# Shaping a nanobody against a DUF982 protein

How does a binder cover a greasy patch ringed by charged and polar groups? Burying hydrophobic side chains is favorable, but any polar group stripped of water along the way needs a new partner. That is the problem posed by this site on a DUF982 domain-containing protein from Rhizobiaceae. Every structure and outcome here is a computational prediction, not a measurement.

Target sequence: MASVITILFSSRWRRSVNVGTDDLLSLQIRGPADAIRHMRENFRCKSGPTYWHAFELCHAAVRGELQTEFARAPFVAACAEDDAVARGG

Starting nanobody (VHH): EVQLVESGGGLVQTGDSLRLSCAASGSDGIIDVMAWFRQAPGKQRELVARVDIFEITEYADFAKVRFTISRDTAKQTVYLQMSSLRPEDTAVYYCAVGWRSRNYWGQGTQVTVSS

Co-folded model of the target and the binder:
């Protein structure tokens, strides 16, 4: 029995999440697919409950199992935690 | 930590093309945002173009038709292809990058377009 997975790679949040300084050199994360890539490729710490919560909810949003907007706040929390690691270093 | 080396500037005539290059070193990952800015005499520094890790580009209005930004991720190098150059494009062109919540700037390269 085959499962069909609906993938919403182009889904966007109403407001992008800015990573970095709030200027023309910040990275805009426009939705859960972008967020997943950023978490895999550029996070300093890829562990812990905040990271995995955000990662799993962004994946659920891409699969259409969660409304896209509900993954935004978990991702923002993960970014804030990852930024705190950089500042503490 | 990130160091930027710009090249490709110079003196050209109206209608000529130039390609600016900027190589980044010292990052241990793919740079988030790479960009070109310019500053003409007596004016404020302004964005020319930027490209992010997702390959999304943004251009200033003056650059949309005549300039193309691109990046080579393997070399961590950003390019600005400038075509149909005009005297008003005369400026110091700066490479800039955003990486891990910090901004880095190159020393600038002079582009002078004579009529």
């Amino acid at each position: 029995m085959a499962s069909v997975i609906t993938i919403l790679f182009s889904s966007r949040w109403r407001r992008s999440v800015n990573v970095g300084t709030d200027d023309l050199l910040s990275l805009q994360i426009r939705g859960p697919a972008d967020a997943i890539r950023h978490m895999r490729e550029n996070f300093r710490c890829k562990s812990g409950p905040t990271y995995w919560h955000a990662f799993e909810l962004c994946h659920a949003a891409v699969r259409g199992e969660l409304q896209t907007e509900f993954a935004r706040a978990p991702f923002v929390a993960a970014c804030a935690e990852d930024d705190a690691v950089a500042r503490g270093g | 930590e990130v160091q930027l080396v710009e090249s490709g500037g110079g003196l050209v005539q109206t209608g000529d093309s130039l390609r600016l290059s900027c190589a980044a070193s010292g990052s241990d990952g793919i740079i988030d945002v790479m960009a070109w800015f310019r500053q003409a005499p007596g004016k404020q520094r302004e964005l020319v173009a930027r490209v992010d890790i997702f390959e999304i580009t943004e251009y200033a209005d003056f650059a949309k038709v005549r300039f193309t930004i691109s990046r080579d991720t393997a070399k961590q190098t950003v390019y600005l292809q400038m075509s149909s150059l005009r005297p008003e494009d005369t400026a110091v062109y700066y490479c800039a990058v955003g990486w891990r919540s910090r901004n880095y700037w190159g020393q600038g390269t002079q582009v002078t377009v004579s009529s």

Numbering runs sequentially along each chain, not by an antibody scheme. The target presents L24, L25 and S26 in a loop, L27 in a strand, and D34, R37, H38, E41 and N42 on a helical surface. The nanobody meets them with its three binding loops, CDR1 to CDR3, and some framework residues.

A script chooses the swaps, always in the nanobody. Each variant is built on and compared with the working design, the best so far.

## 1. D32E + E58K

With D32E + E58K, the modelled interface improves. In CDR1, D32 touches target L27 and hydrogen-bonds to target N42; the longer E32 keeps L27 and trades that bond for contact with H38. In CDR2, K58 grazes target L24, where E58 had no lasting partner. The binder's I53 gains a backbone hydrogen bond to target R37, while its N103 loses one to target T21. Neither swap can be credited alone, and both enter the working design.

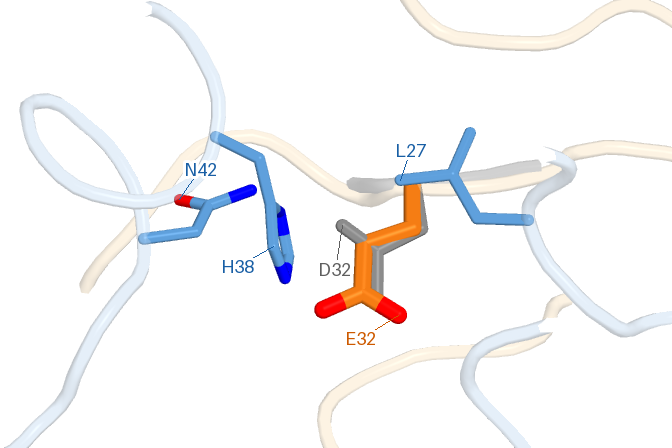
D32E near target L27, H38 and N42, with the old side chain gray, the new one orange and target residues blue. Dashes in these pictures mark polar contacts in a single prediction; some don't hold up in repeat predictions, and the text doesn't count them.

## 2. V33T + N103G

The modelled interface deteriorates with V33T + N103G. V33, in CDR1, rests against target L25 and L27. Threonine is similar in size but polar: it hydrogen-bonds to the backbone of target L25 and S26 and gives up L27. In CDR3, glycine removes most of N103's contact with target L25. The new bonds apparently fail to repay the lost packing.

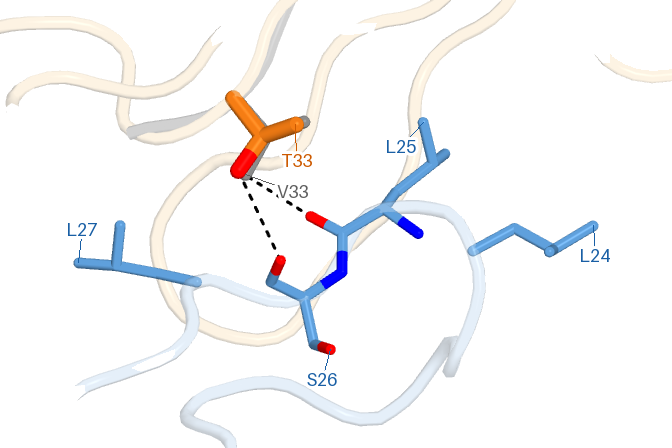
V33T beside target L24, L25, S26 and L27.

## 3. V33A + R50L

V33A + R50L makes the modelled interface deteriorate sharply, leaving no reliable placement for the nanobody. Alanine shortens the side chain that met target L25 and L27. Leucine cannot replace the hydrogen bonds from R50, in CDR2, to the backbone of target L24 and S26. Either loss could be responsible.

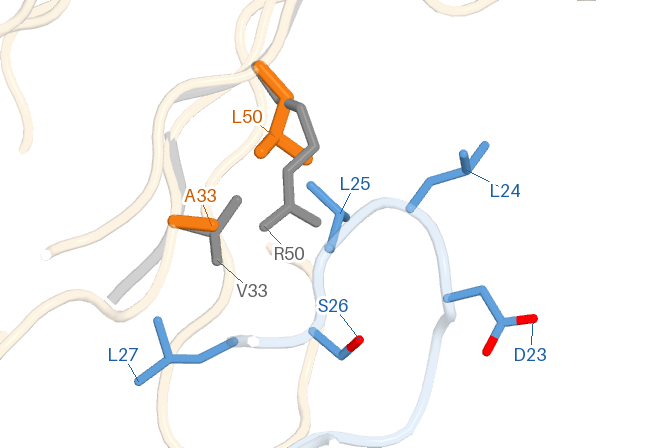
V33A + R50L laid onto the earlier design's pose, near target D23 through L27.

## 4. E32D + I53T

After E32D + I53T, the modelled interface is essentially unchanged. D32 again bonds to target N42 and lets go of H38. In CDR2, T53 preserves isoleucine's contact with target L27 and backbone bond to R37, and adds another hydrogen bond to R37. The swaps may each be neutral or may cancel; neither is kept.

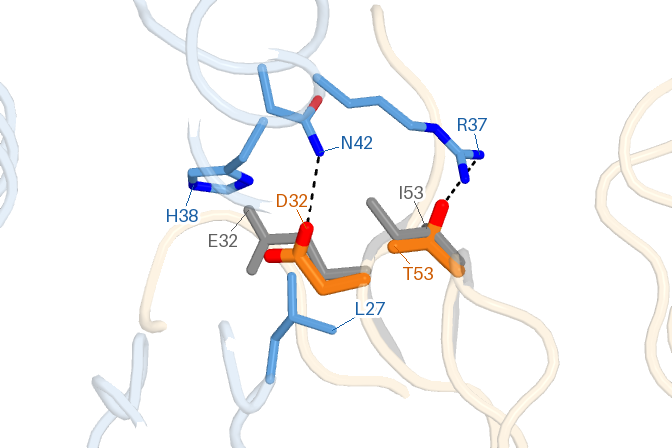
E32D + I53T with target L27, R37, H38 and N42.

## 5. I53T + F54G

Under I53T + F54G, the modelled interface deteriorates. The ring of F54, in CDR2, spans target L27, I29, D34 and R37, whereas glycine only brushes R37. T53 now scarcely reaches target L27. Since threonine held that contact in variant 4, the missing ring is the likelier cause.

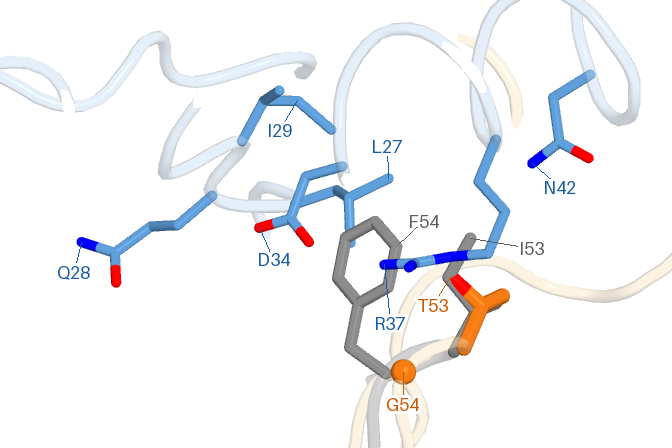
I53T + F54G near target L27, I29, D34 and R37.

## 6. V33K + V97L

V33K + V97L brings a steep deterioration of the modelled interface, with no dependable binding arrangement. Lysine puts a long, charged side chain where valine met target L25 and L27, plausibly a costly place to bury a charge. V97, in CDR3, only grazed target L25, but leucine's extra bulk may also contribute.

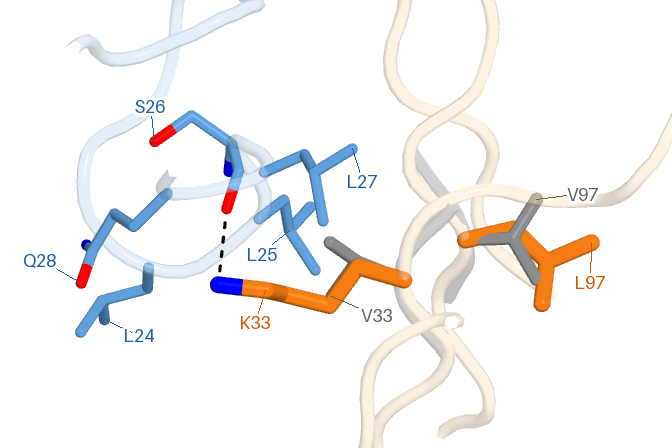
V33K + V97L beside target L24 through Q28.

## 7. I30L + G98P

The modelled interface deteriorates markedly with I30L + G98P. In CDR1, L30 loses the backbone hydrogen bond that I30 made to target N42. In CDR3, P98 meets target L25 more fully than glycine did, but framework W105 loses that same leucine. Proline's rigid backbone may reshape the loop, and new hydrogen bonds elsewhere do not compensate.

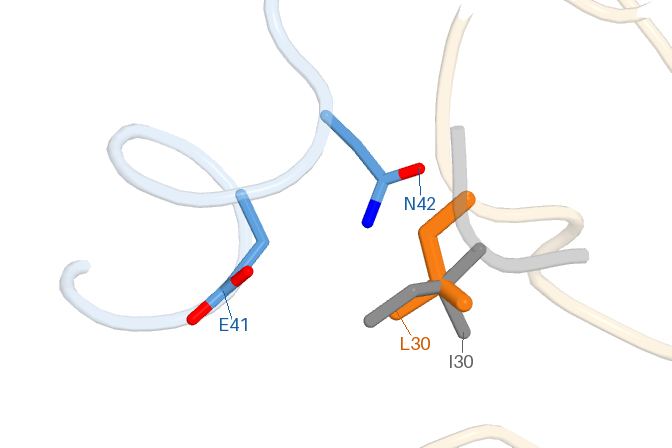
I30L near target E41 and N42.

## 8. E32P + G98D

E32P + G98D leaves the modelled interface about level. P32 retains target L27 but not H38. D98 hydrogen-bonds to target T21 and touches L25, while the binder's N103 and W105 lose that leucine and its R100 loses a backbone bond to target R44. Gains and losses seem to balance, and the working design stays.

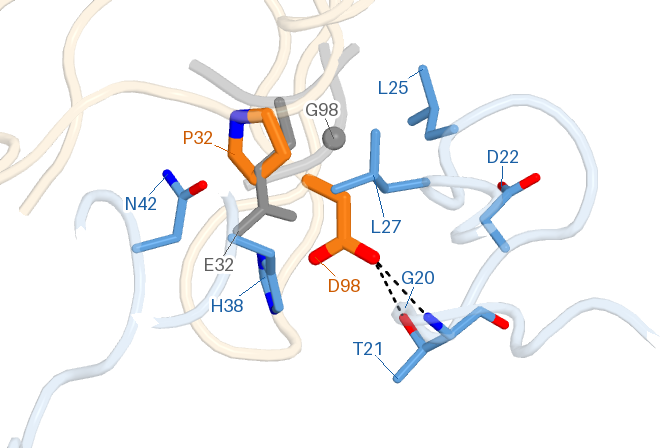
E32P + G98D with target T21, L25, L27 and H38.

## 9. G29R + K58Y

With G29R + K58Y, the modelled interface deteriorates. In CDR1, arginine leans against target N42, which glycine hardly reached. Y58 loses lysine's faint contact with target L24, and the binder's R100 loses its backbone bond to target R44. Adding positive charge near R44 may be unhelpful, though the contacts do not settle the cause.

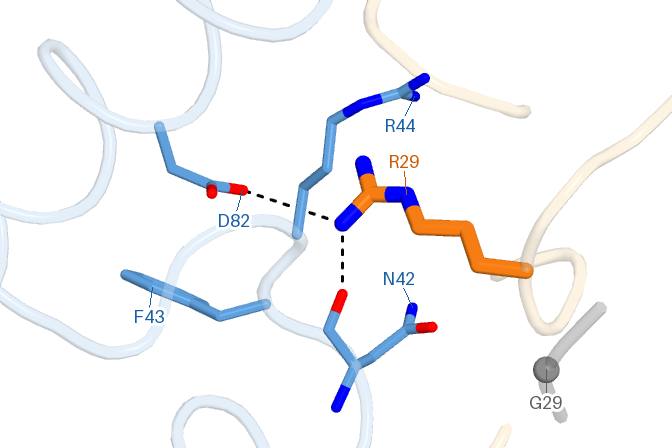
G29R near target N42, F43, R44 and D82.

## 10. V33P + R100Y

For V33P + R100Y, the deterioration of the modelled interface is severe, and no trustworthy pose emerges. Proline constrains the backbone where valine met target L25 and L27. In CDR3, tyrosine removes a positive charge near target R44, but also replaces an arginine that lay against R44 and shared a backbone bond with it. The effects cannot be separated.

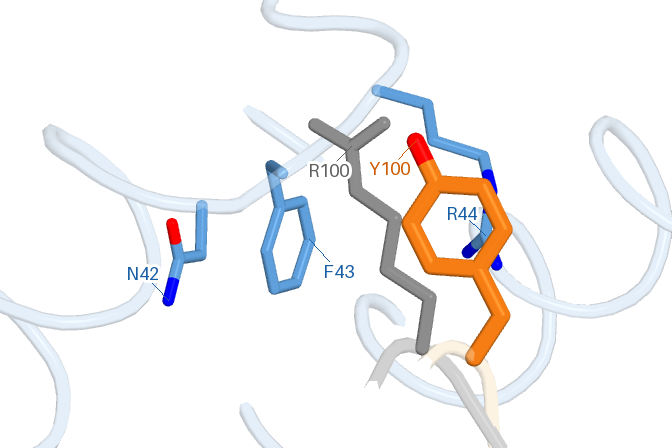
R100Y laid onto the earlier design's pose, near target N42, F43 and R44.

## 11. G98M

G98M improves the modelled interface. Glycine barely reached target L25; methionine extends across V19, L25, S26 and L27. Its flexible, nonpolar side chain probably fills space left empty over the hydrophobic patch. The binder's S101 also gains contact and a hydrogen bond with target V85, and its E32 meets target N42. This lone swap earns the credit and joins the working design.

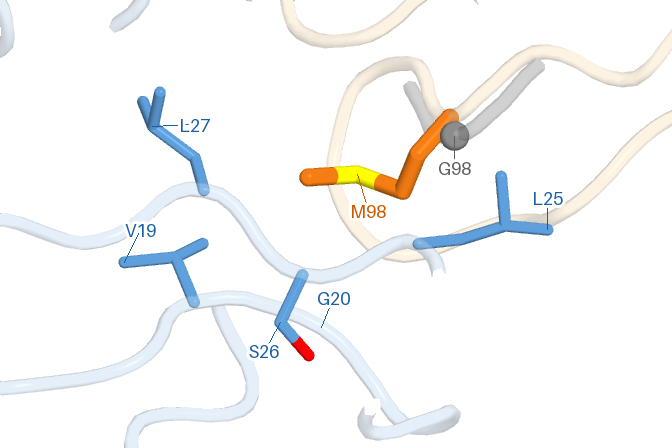
G98M with target V19, G20, L25, S26 and L27.

## 12. R100K + S101K

The modelled interface deteriorates when R100K + S101K enters CDR3. K100 keeps the like-charge proximity to target R44 but loses arginine's packing there and its hydrogen bond to the target's N42 backbone. K101 exchanges target V85 for V19 and a salt bridge with D83, while the binder's M98 slips off target L27. An exposed salt bridge seems too little compensation.

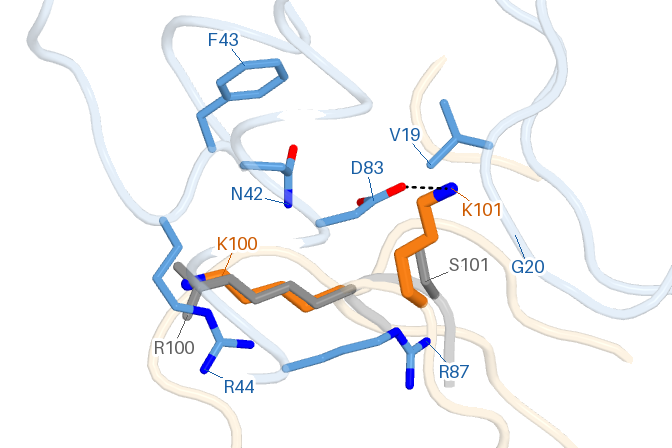
R100K + S101K near target V19, N42, R44 and D83.

## 13. G29S + I53T

With G29S + I53T, the modelled interface improves. Serine's small hydroxyl hydrogen-bonds to target N42, where glycine had no lasting contact, and the binder's E32 bonds to N42 too. T53 keeps isoleucine's contacts with target L27 and R37. The added bonds point toward serine, although no variant isolates it. Both swaps are carried forward.

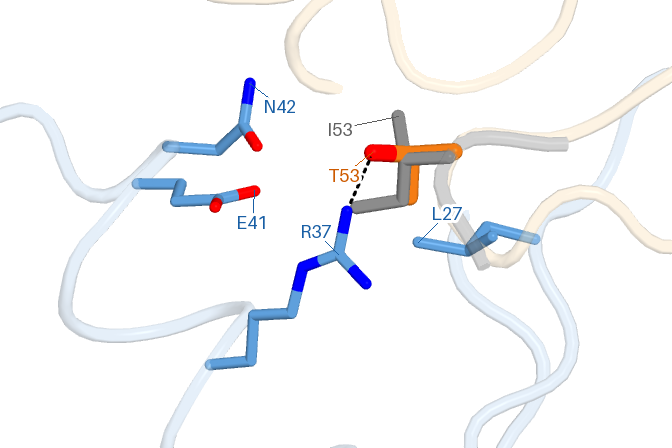
I53T with target L27, R37, E41 and N42.

## 14. S29P + R50Y

S29P + R50Y causes the modelled interface to deteriorate strongly. P29 has no hydroxyl for target N42, and the binder's E32 loses its bond there too. Y50 touches target L25 and bonds to the S26 backbone, but drops arginine's bond to L24. The binder's T53 and A96 also lose target L27 and L25, respectively, suggesting a shifted fit.

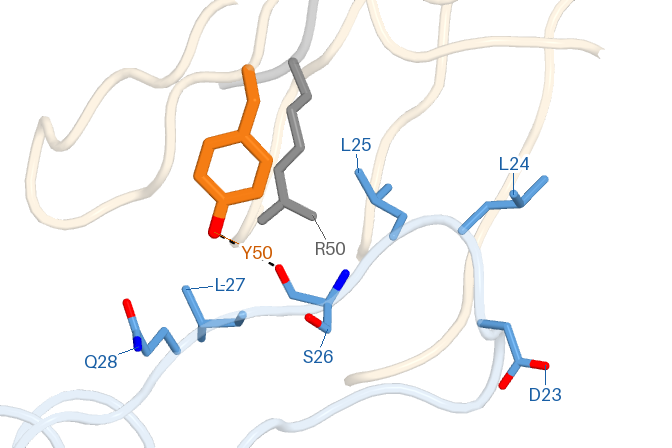
R50Y beside target D23 through Q28.

## 15. R50P + N103L

The modelled interface deteriorates drastically with R50P + N103L, and the nanobody finds no convincing position. Proline cannot donate arginine's hydrogen bonds to the target's L24 and S26 backbone, and may distort the binder's own strand. Leucine forfeits N103's ability to bond to target T21. Every replacement of R50 has now accompanied a large setback, though always alongside another swap.

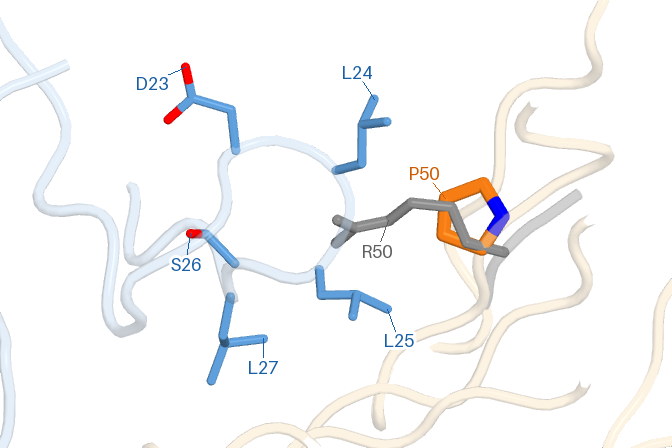
R50P laid onto the earlier design's pose, near target D23 through L27.

## 16. E32R + F54L

After E32R + F54L, the modelled interface deteriorates greatly. R32 hydrogen-bonds to target H38 and N42 but brings positive charge close to R37. L54 only skims target R37, abandoning the rest of the surface that phenylalanine covered, and the binder's S29 loses its bond to target N42. Repulsion and lost ring packing are both plausible causes.

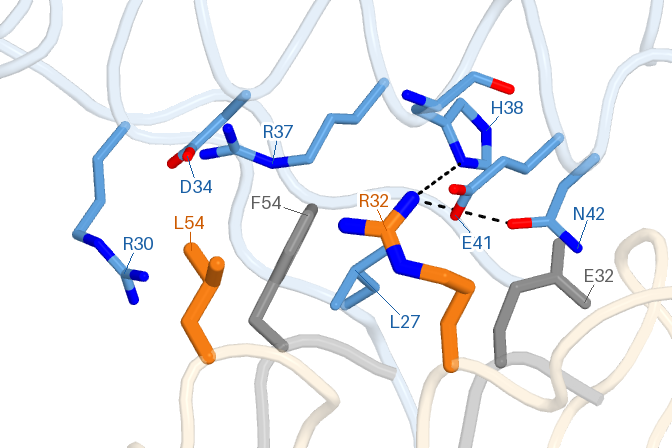
E32R + F54L with target L27, D34, R37, H38 and N42.

## 17. S29A + V97G

S29A + V97G makes the modelled interface deteriorate. Alanine lacks serine's hydroxyl, and the hydrogen bonds from binder positions 29 and 32 to target N42 both vanish. G97 grazes target L25 much as valine did. This supports a role for serine, though glycine may also loosen CDR3, whose contacts rearrange.

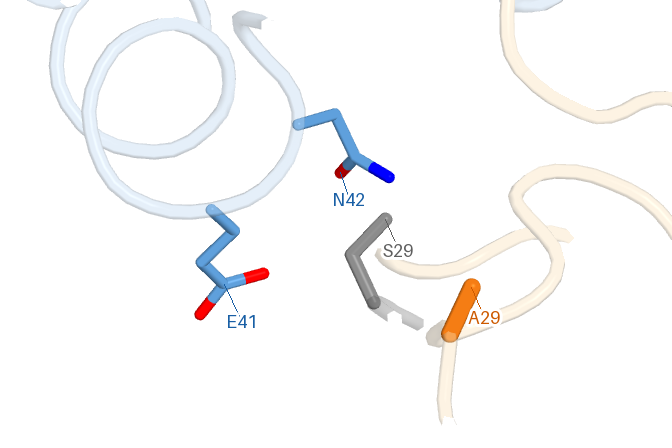
S29A near target E41 and N42.

## 18. I30R + S101N

The modelled interface holds roughly steady with I30R + S101N. R30 in the binder keeps the backbone bond to target N42 and forms a salt bridge with E41, but sits near the positive R37. N101 leaves target A84 and V85 to bond with the G20 backbone. These look like even trades, and neither is adopted.

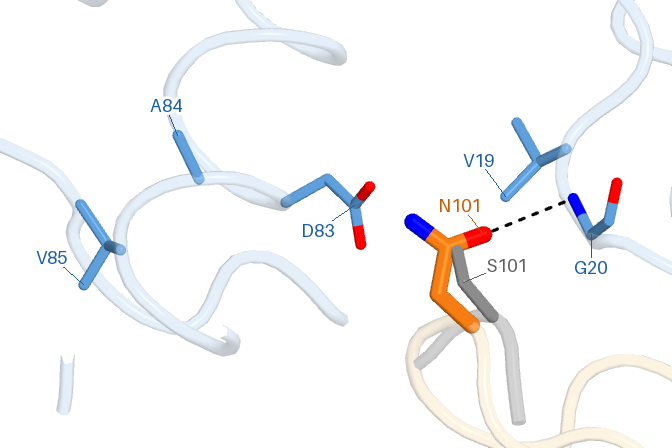
S101N with target V19, G20, D83, A84 and V85.

## 19. F54Y + W99T

With F54Y + W99T, the modelled interface deteriorates heavily, and no credible pose remains. Tyrosine adds a hydroxyl to the ring that lay against target L27, I29, D34 and R37, where there may be no room for it. W99 only brushed target N42, but its bulk could support CDR3. The contacts cannot tell these possibilities apart.

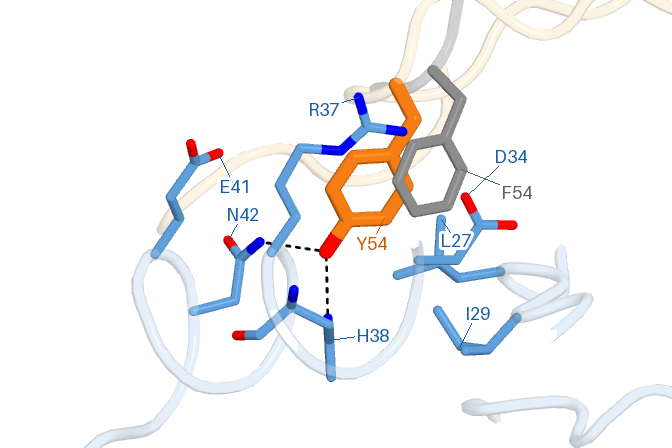
F54Y near target L27, I29, D34 and R37.

## What this target wants

The best design overall is variant 13, carrying G29S, D32E, I53T, E58K and G98M. Its modelled interface is confidently predicted and greatly improved over the start.

Final sequence: EVQLVESGGGLVQTGDSLRLSCAASGSDSIIEVMAWFRQAPGKQRELVARVDTFEITKYADFAKVRFTISRDTAKQTVYLQMSSLRPEDTAVYYCAVMWRSRNYWGQGTQVTVSS

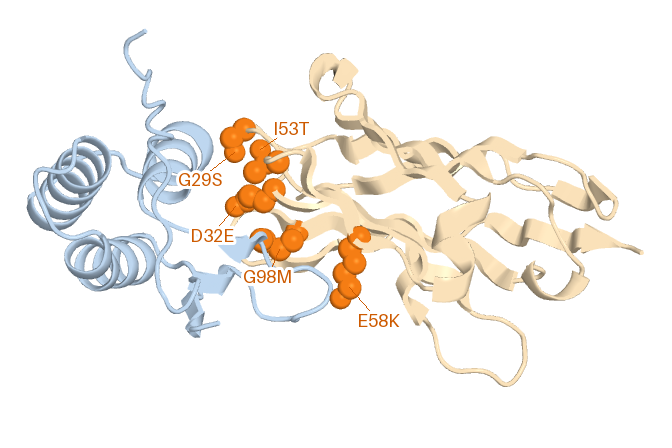
The final complex, with the target pale blue, the binder pale orange and side chains that differ from the start as orange spheres.

The predictions favor nonpolar cover for the target's L24, L25 and L27, supplied by the binder's V33, F37, A96, M98 and W105. Methionine at 98 is the one gain traced to a single swap. They also favor phenylalanine at binder position 54, against target L27, I29, D34 and R37.

Around that core, the preferred polar groups have specific partners. The binder's R50 bonds to the target's L24 and S26 backbone, while a small hydroxyl at 29 and glutamate at 32 engage target N42. The binder's R100 appears worth keeping despite its like charge with target R44. Binder positions 32, 53 and 101 show some latitude.

The predictions discourage replacing V33, R50 or F54, although each was changed only as part of a pair. Proline calls for caution, as it is tolerated only at binder position 32. Above all, they argue against surrendering hydrophobic packing for an extra hydrogen bond or an exposed salt bridge.